# Mutating a helical minibinder against a periplasmic heavy metal sensor

The starting design was a 69-residue helical minibinder, set against a periplasmic heavy metal sensor from unclassified Elusimicrobiota. All structures and binding outcomes described here were predicted by computer, and none came from an assay.

Target sequence, possibly one domain of the protein: MEKEHRWVRAAFGAFLLGLAAAGPLRAEGSSGPSLARRPVLEAVFQNLGRLAELRKTLDLSAEQQEKLQELFRSRRPEVLKAVRAVRDGREKVLAAVRADKPDDAAIRKAVAALTGPLTEAALLRARVRREALVLLTPKQRTQVDDFMGTADARMDSAFQELEAK

Starting binder: MDEMKEKVKEIVELMYESNSDEAVEAFWILVSAVMTSNKKKAKKLLEEAKKILKEAIEKDKKKKLKAKK

Structure prediction before any mutation:
């Protein structure tokens, strides 16, 4: 019970945090991580801290934990596939931008190809969110939605800070 | 808790150095560790995530070395 428990809770948090973080890597203006210029990494770190606090305050019942455990276990392959697809698409856009002789048509093609993975990730996030929220009390739903909104805003702010340079 | 925070920060940094499928798996494990209330078990998960990431980075370095040969 305890092992299954943590894995499933982590899967719930991973889905929410991972898909929220997927957008920041679209920036591509990042020259690679440096300690002085890593607002996206800082935002991810902060969101993981807030996830730990959410874990403490949700106070899930044993039945809720079991049902969420099964939901996230069943969705793990789809989540990992969606995250990989977004990452791979971003790498292709970055490669097109950084080519020795950049071509606007090549860049547009790479960006267009990323739209599918982003759409599928958003749809998956919406489905898993709806399924997870059905299992929660109204108070717990508010706590999760507040966390998600704050996490998304933190990632958006980090992205804007990165772009301002 | 400060020790755990430093480990999480280190793993997040390693995640952004790797573009492997292993990095995505390590992220799942990292979030699992954050959601784990048992401190001893959370530490084990963090060490597993760190190990996976370091092995993926080292594998990538060896691949680049062979390509230069």
């Amino acid at each position: 019970m305890e092992k299954e428990h943590r894995w499933v809770r982590a899967a719930f948090g991973a889905f929410l945090l991972g898909l929220a973080a997927a957008g920041p890597l679209r920036a591509e203006g990042s020259s690679g991580p440096s300690l002085a210029r890593r607002p996206v990494l800082e935002a991810v770190f902060q969101n993981l801290g807030r996830l730990a606090e959410l874990r403490k305050t949700l106070d899930l019942s044993a039945e809720q934990q079991e049902k969420l455990q099964e939901l996230f276990r069943s969705r793990r392959p789809e989540v990992l596939k969606a995250v990989r697809a977004v990452r791979d698409g971003r790498e292709k856009v970055l490669a097109a931008v950084r080519a020795d002789k950049p071509d606007d048509a090549a860049i547009r093609k790479a960006v267009a190809a990323l739209t599918g993975p982003l759409t599928e990730a958003a749809l998956l996030r919406a489905r898993v969110r709806r399924e997870a929220l059905v299992l929660l009390t109204p108070k717990q739903r508010t706590q999760v939605d507040d966390f998600m909104g704050t996490a998304d805003a933190r990632m958006d702010s980090a992205f804007q800070e990165l772009e301002a340079k | 808790m400060d020790e755990m925070k430093e480990k999480v920060k280190e793993i997040v940094e390693l995640m952004y150095e790797s573009n492997s499928d292993e990095a995505v798996e390590a992220f799942w494990i990292l979030v699992s560790a954050v959601m784990t209330s048992n401190k001893k078990k959370a530490k084990k998960l963090l060490e597993e995530a760190k190990k996976i990431l370091k092995e993926a980075i080292e594998k990538d370095k060896k691949k680049k070395l062979k390509a230069k040969k």

The binder met the target with two helices. On helix 1, Val8, Lys9, Val12 and Tyr16 covered a patch built around target Leu41, Val44 and Phe45, while Glu13 paired with target Arg38. Helix 2 began with Asp21 beside target Arg84 and Arg87, then laid a nonpolar face, from Val24 through Trp28 to Met35, across the target.

## Trial 1: p.Tyr16Glu + p.Asp21Val + p.Phe27Leu

On helix 1, Tyr16 had rested against target Leu25 and Leu41. On helix 2, Asp21 had formed salt bridges with target Arg84 and Arg87, and Phe27 had covered target Leu17 and Gly18. The variant came out ahead in the prediction and became the running best.

The binder shifted. Glu16 gained a backbone hydrogen bond with target Arg37, Val21 lay against target Val83, Arg84 and Arg87, and Leu27 met target Leu48. Binder Trp28 now hydrogen-bonded to the backbone of target Phe72. The new seating may have outweighed the lost salt bridges, although no single mutation could be credited.

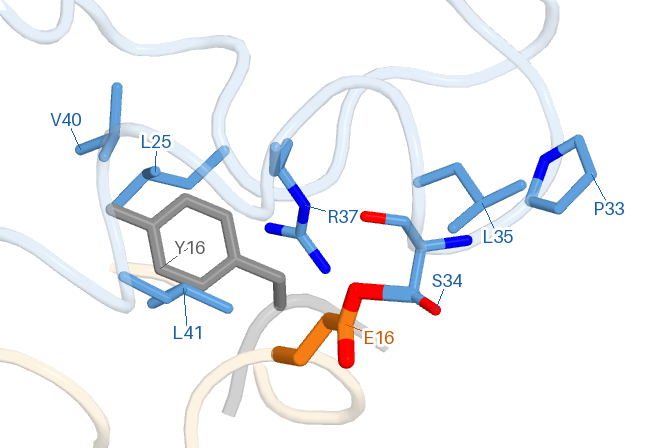
Binder p.Tyr16Glu near target Leu25, Arg37 and Leu41, with the old side chain gray, the new one orange and target residues blue. The close-ups each come from a single predicted structure, whose polar contacts are dashed; the discussion ignores those that don't recur across predictions.

## Trial 2: p.Lys9Trp + p.Glu17Trp + p.Ser18Trp

Lys9 had leaned on target Phe45, while Glu17 and Ser18, where helix 1 ran into a loop, had only grazed target Arg26. Predicted affinity fell, and the mutations were dropped.

Trp9 touched target Arg38, Glu42 and Phe45, Trp17 reached target Gly32 and Pro33, and Trp18 met target Ala22 and Arg26. Large rings probably gained little on this partly charged surface.

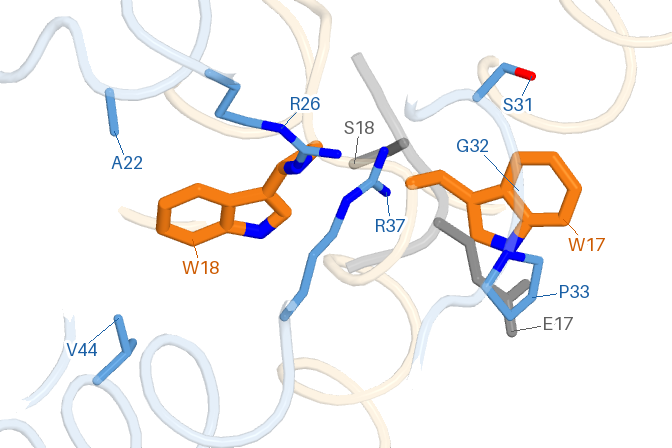
Binder p.Ser18Trp and p.Glu17Trp near target Ala22, Arg26, Gly32 and Pro33, with the old binder laid onto the new pose.

## Trial 3: p.Val24Phe + p.Val34Leu + p.Ile52Arg

On helix 2, Val24 had contacted target Val83, and Val34 had sat against target Leu51 and Ala52. Ile52, on helix 3, had no lasting target contact. The set was predicted to be severely damaging and was discarded.

No reliable bound arrangement emerged. The larger side chains may have crowded the interface, or arginine may have disturbed the binder's own fold.

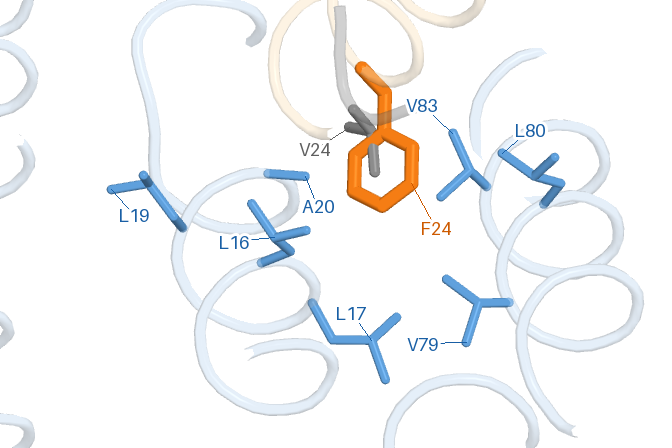
Binder p.Val24Phe with target Leu16, Leu19, Val79, Leu80 and Val83.

## Trial 4: p.Val21Tyr + p.Val34Asp

At opposite ends of helix 2, Val21 had touched target Val83, Arg84 and Arg87, and Val34 target Leu51 and Ala52. This pair finished far behind the running best in the prediction.

The binder could not be placed with confidence. A carboxylate at a nonpolar contact was a plausible cause, since shedding its water is costly, but the bulk of tyrosine could also have mattered.

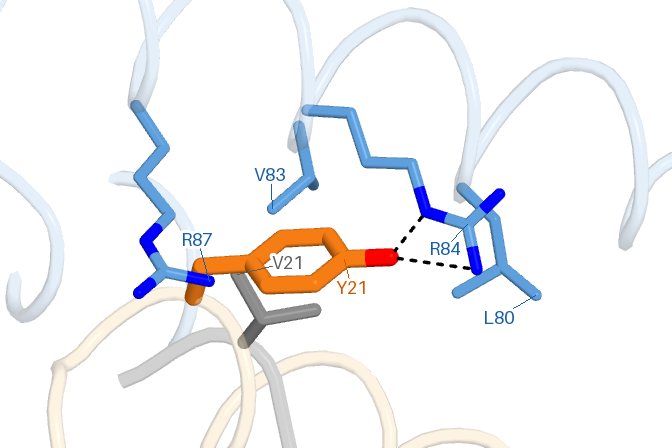
Binder p.Val21Tyr with target Leu80, Val83, Arg84 and Arg87.

## Trial 5: p.Asn19Asp + p.Glu25Ala

Loop residue Asn19 had brushed target Arg26, and Glu25 on helix 2 had lain against target Leu80. The mutations were predicted to be harmless, but brought no advantage and were not kept.

Asp19 formed a salt bridge with target Arg87, and Ala25 still reached target Leu80. The new ion pair may have done little more than replace interactions with water.

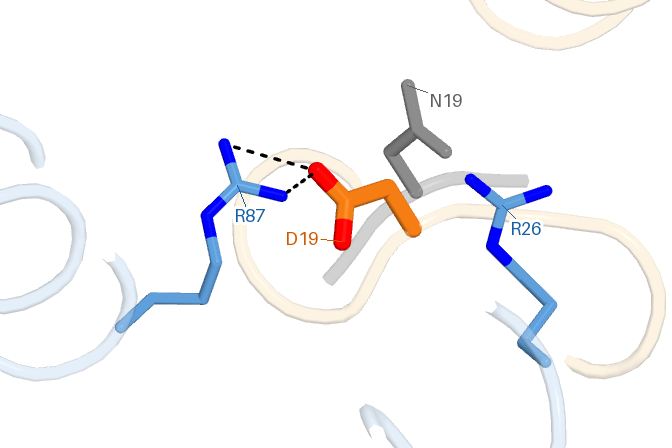
Binder p.Asn19Asp with target Arg26 and Arg87.

## Trial 6: p.Val24Ile + p.Leu30Gln + p.Glu48Gln

Val24 had touched target Val83, Leu30 had touched target Leu48, and Glu48 on helix 3 had paired with target Arg76. The predicted effect was strongly negative, so the running best stood.

Ile24 and Gln30 retained the same partners, whereas Gln48 lost steady contact. The missing salt bridge, a polar amide beside a target leucine, or extra bulk at binder position 24 could each have contributed.

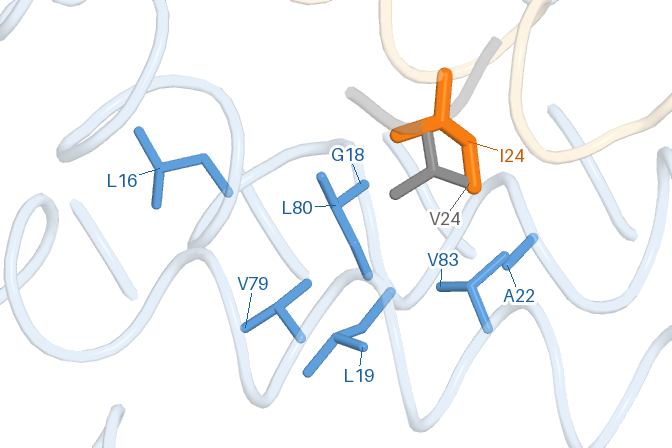
Binder p.Val24Ile with target Gly18, Leu19, Val79 and Val83.

## Trial 7: p.Lys9Arg + p.Ser37Asp

Lys9 had lain along target Phe45, and Ser37, in the loop after helix 2, had hydrogen-bonded to target Gln65. Predicted affinity rose, and both mutations were carried forward.

Arg9 stayed on target Phe45 while forming a salt bridge with target Glu42. Asp37 kept only the backbone bond to target Gln65, and binder Glu25 paired with target Arg76. Arginine's longer reach offered a likely explanation, though it was not tested alone.

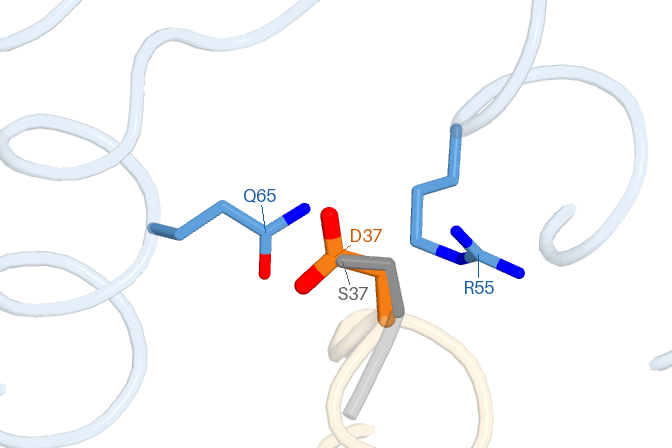
Binder p.Ser37Asp with target Arg55 and Gln65.

## Trial 8: p.Ser20Ile + p.Asp37Ser + p.Lys41Ile

Ser20, at the start of helix 2, had skimmed the target around Leu19 and Arg87. Asp37 had its backbone bond to target Gln65, and Lys41 on helix 3 had scarcely reached target Gln69. The variant came out about level in the prediction and was set aside.

Ile20 settled against target Leu19 and Arg87, Ser37 restored the additional hydrogen bond, and Ile41 remained peripheral. Unless effects cancelled, aspartate was not essential at binder position 37.

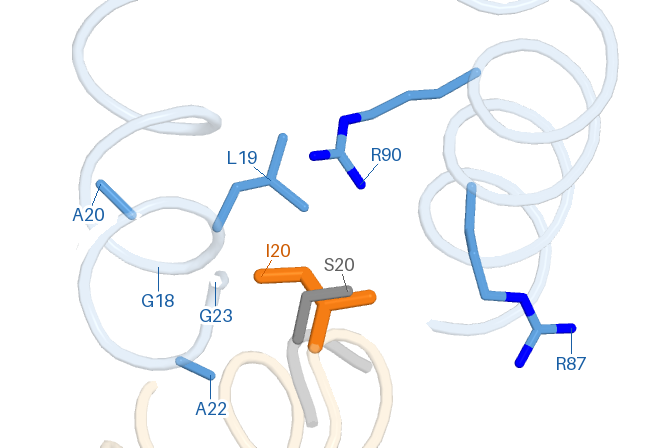
Binder p.Ser20Ile with target Leu19, Ala22, Arg87 and Arg90.

## Trial 9: p.Val12Gln + p.Leu27Val

Val12 had nestled among target Leu41, Val44 and Phe45, and Leu27 among target Phe15, Leu19 and Leu48. The pair was predicted to be harmful and was dropped.

Gln12 retained only target Phe45, Val27 touched target Leu19 and Val44, and binder Arg9 lost its hold on target Glu42 and Phe45. Adding polarity and shortening a side chain probably loosened the hydrophobic fit, despite new contacts elsewhere.

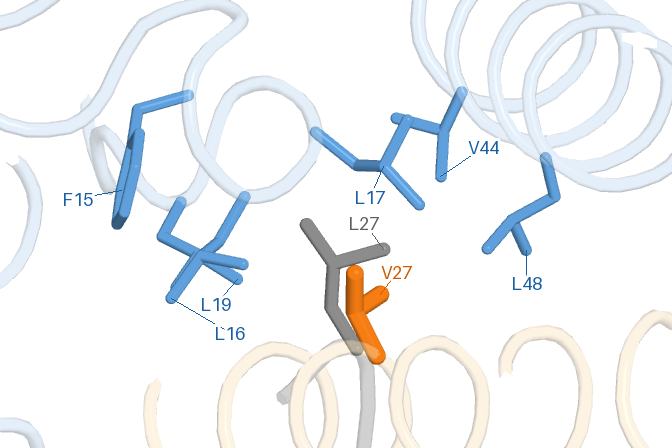
Binder p.Leu27Val with target Phe15, Leu19, Val44 and Leu48.

## Trial 10: p.Lys5Glu + p.Ser20Ile

Lys5 on helix 1 had made glancing contact with target Phe45, as had Ser20 with target Leu19 and Arg87. Predicted affinity held roughly steady, leaving the running best in place.

Glu5 rested on target Phe45 and Ile20 on target Arg87. These contacts at the rim apparently added little on balance.

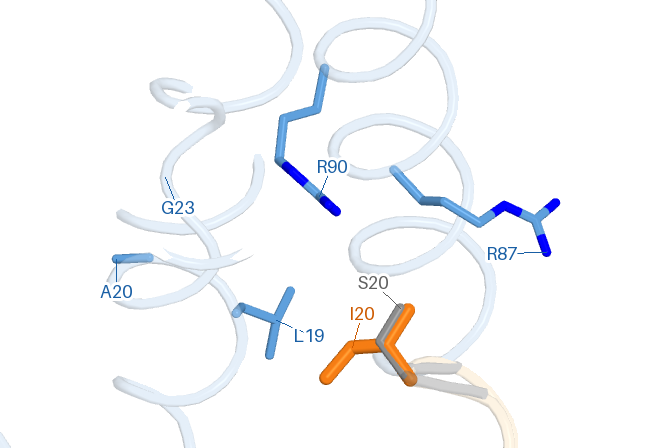
Binder p.Ser20Ile with target Leu19, Ala20, Gly23 and Arg87.

## Trial 11: p.Trp28Phe + p.Met35Arg + p.Glu48Met

Trp28, midway along helix 2, had lodged among target Leu16, Phe72, Arg76 and Val79. Met35 had touched target Leu51, and Glu48 had paired with target Arg76. Predicted affinity fell sharply, and the set was discarded.

There was no trustworthy complex to inspect. Phenylalanine lacks the ring NH with which tryptophan can bond to the target backbone, Arg35 brought charge to a nonpolar contact, and Met48 could not form a salt bridge. Any of these might have been responsible.

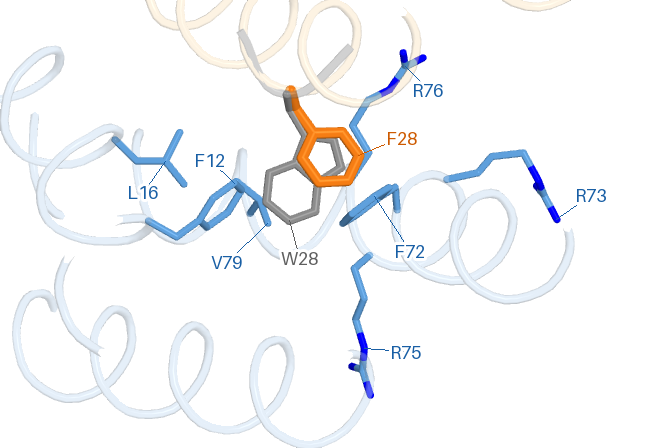
Binder p.Trp28Phe near target Leu16, Phe72, Arg76 and Val79, with the variant laid onto the earlier design's pose.

## Trial 12: p.Val8Leu + p.Met35Phe + p.Thr36Asn

Val8 had contacted target Phe45 and Leu48, Met35 had met target Leu51, and loop residue Thr36 had hovered near target Arg55, Gln65 and Gln69. The variant came out behind in the prediction and was not retained.

Leu8 touched only target Phe45. Phe35 spread from target Leu51 to Leu58, Leu60, Leu68 and Phe72, and Asn36 bonded to target Gln69. However, binder Val31 lost target Phe72 and binder Asp37 lost target Gln65, suggesting that the new contacts displaced useful ones.

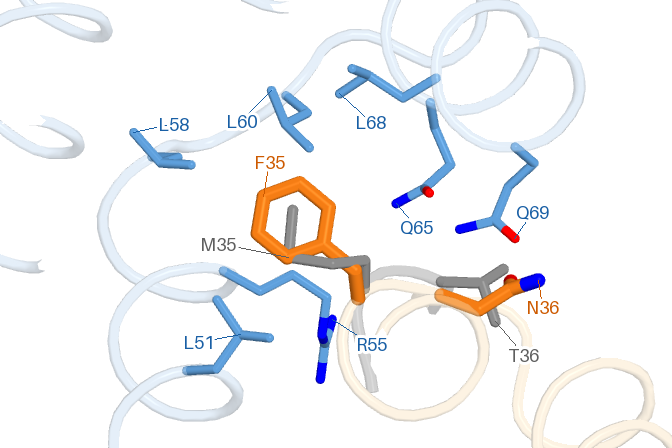
Binder p.Met35Phe and p.Thr36Asn with target Leu51, Arg55, Gln65, Leu68 and Gln69.

## Trial 13: p.Val8Leu + p.Glu13Asp + p.Ser20Ile

Val8 had sat against target Phe45 and Leu48. Glu13 had by now only a faint contact with target Arg38, like that of Ser20 with target Arg87. The combination was predicted to be advantageous and became the running best.

Leu8 kept both partners, Asp13 formed a salt bridge with target Arg38, and Ile20 fitted against target Ala22, Leu25 and Arg87. Binder Trp28 also reached target Val128, and binder Thr36 bonded to target Gln65. Because Leu8 and Ile20 had appeared earlier without a gain, Asp13 or the combination itself may have made the difference.

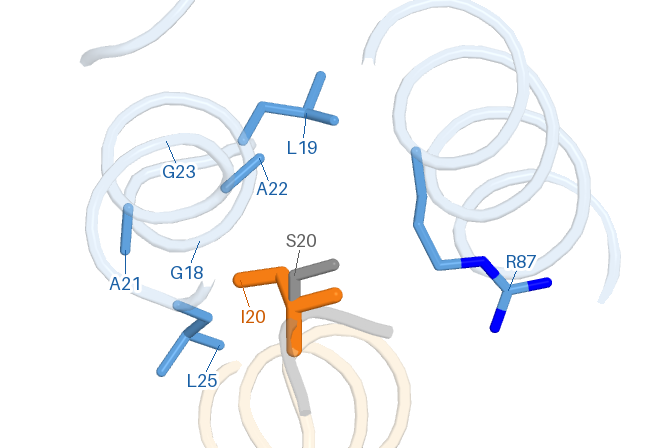
Binder p.Ser20Ile with target Leu19, Ala22, Leu25 and Arg87.

## Trial 14: p.Ser18Ala + p.Leu30Ala

Loop residue Ser18 had no consistent target partner, while Leu30 had leaned on target Leu48. The two alanines were predicted to be tolerated, with no real change, and were not adopted.

Ala18 just reached target Arg37, Ala30 still touched target Leu48, and binder Ser32 met target Phe72. Binder position 30 apparently did not need a large side chain.

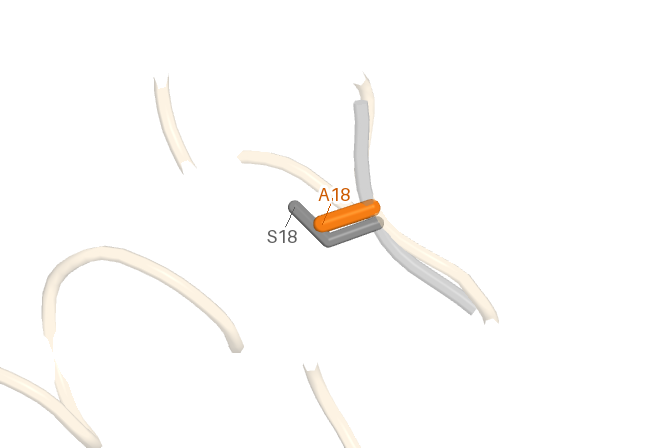
Binder p.Ser18Ala, with no target residue close enough to be drawn.

## Trial 15: p.Ser18Ala + p.Val31Ile + p.Met35Leu

Ser18 had lacked a steady contact, Val31 had spanned target Leu51 and Phe72, and Met35 had touched target Leu51. The predicted effect was about neutral, and the running best was unchanged.

Ala18 found no lasting partner. Ile31 kept only target Phe72, while Leu35 reached both target Leu51 and Phe72. These aliphatic side chains seemed to cover the same patch in a different way.

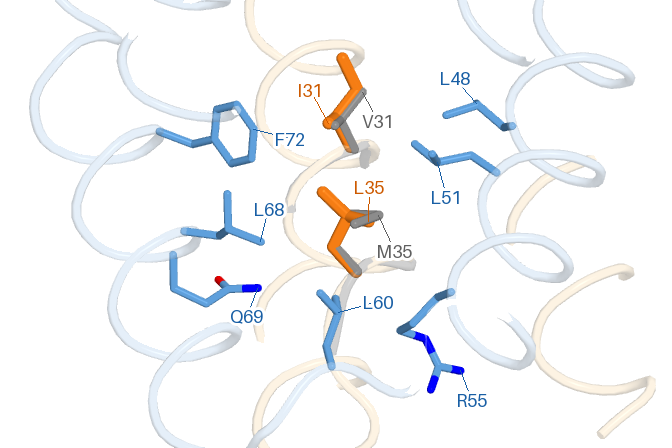
Binder p.Met35Leu and p.Val31Ile with target Leu48, Leu51, Leu68 and Phe72.

## Trial 16: p.Glu16Leu + p.Ile20Tyr + p.Val24Tyr

Glu16 had paired with target Arg38, besides contacting target Arg37 and Leu41. Ile20 had met target Ala22, Leu25 and Arg87, and Val24 target Gly18 and Val83. The set was predicted to be harmful and was left out.

Leu16 kept the backbone bond to target Arg37 but lost the salt bridge. Tyr20 extended to target Arg26 and Val83, and Tyr24 hydrogen-bonded to the backbone of target Phe15. The broader aromatic contacts may not have repaid the lost ion pair or the cost of accommodating the rings.

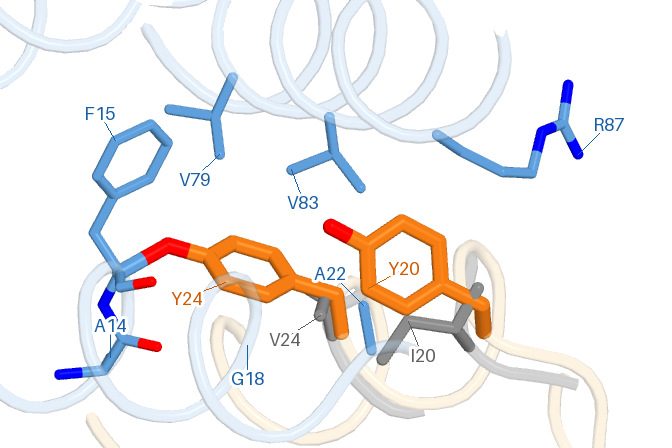
Binder p.Ile20Tyr and p.Val24Tyr with target Phe15, Gly18, Ala22, Val83 and Arg87.

## The resulting design

The overall best was the design from trial 13, which came out far ahead of the start in the prediction and had a confidently modelled interface. It carried p.Val8Leu + p.Lys9Arg + p.Glu13Asp + p.Tyr16Glu + p.Ser20Ile + p.Asp21Val + p.Phe27Leu + p.Ser37Asp.

Final binder: MDEMKEKLREIVDLMEESNIVEAVEALWILVSAVMTDNKKKAKKLLEEAKKILKEAIEKDKKKKLKAKK

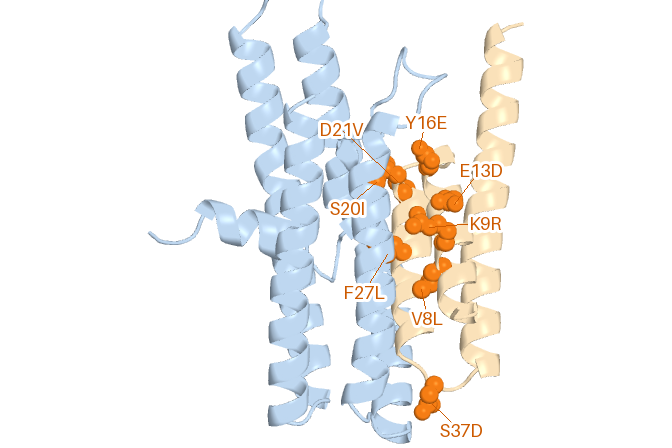
The whole final complex, with the target pale blue, the binder pale orange and side chains that differ from the start as orange spheres.

## What this target wants from a binder

Since mutations always came in groups, preferences at single positions remained inferences. The predictions favored a hydrophobic face of mostly modest, aliphatic side chains. Binder Leu8 and Val12 covered the patch around target Phe45, Ile20, Val21 and Val24 lay toward target Val83 and Arg87, and Leu27, Val31, Val34 and Met35 lined target Leu48 and Leu51. At the center, binder Trp28 supplied both a broad ring and a hydrogen bond to the backbone of target Phe72. Alanine at binder position 30, isoleucine at 31 and leucine at 35 were predicted to be tolerated.

Around that face, the predictions favored complementary charges: binder Arg9 for target Glu42, acids at binder positions 13 and 16 for target Arg38, and binder Glu48 for target Arg76. They disfavored sets that placed polar or charged side chains at binder positions 12, 30, 34 or 35, enlarged Val24, or replaced Trp28 or Glu48. Every set that introduced an additional aromatic residue came out behind in the prediction, even when the new ring touched more of the target.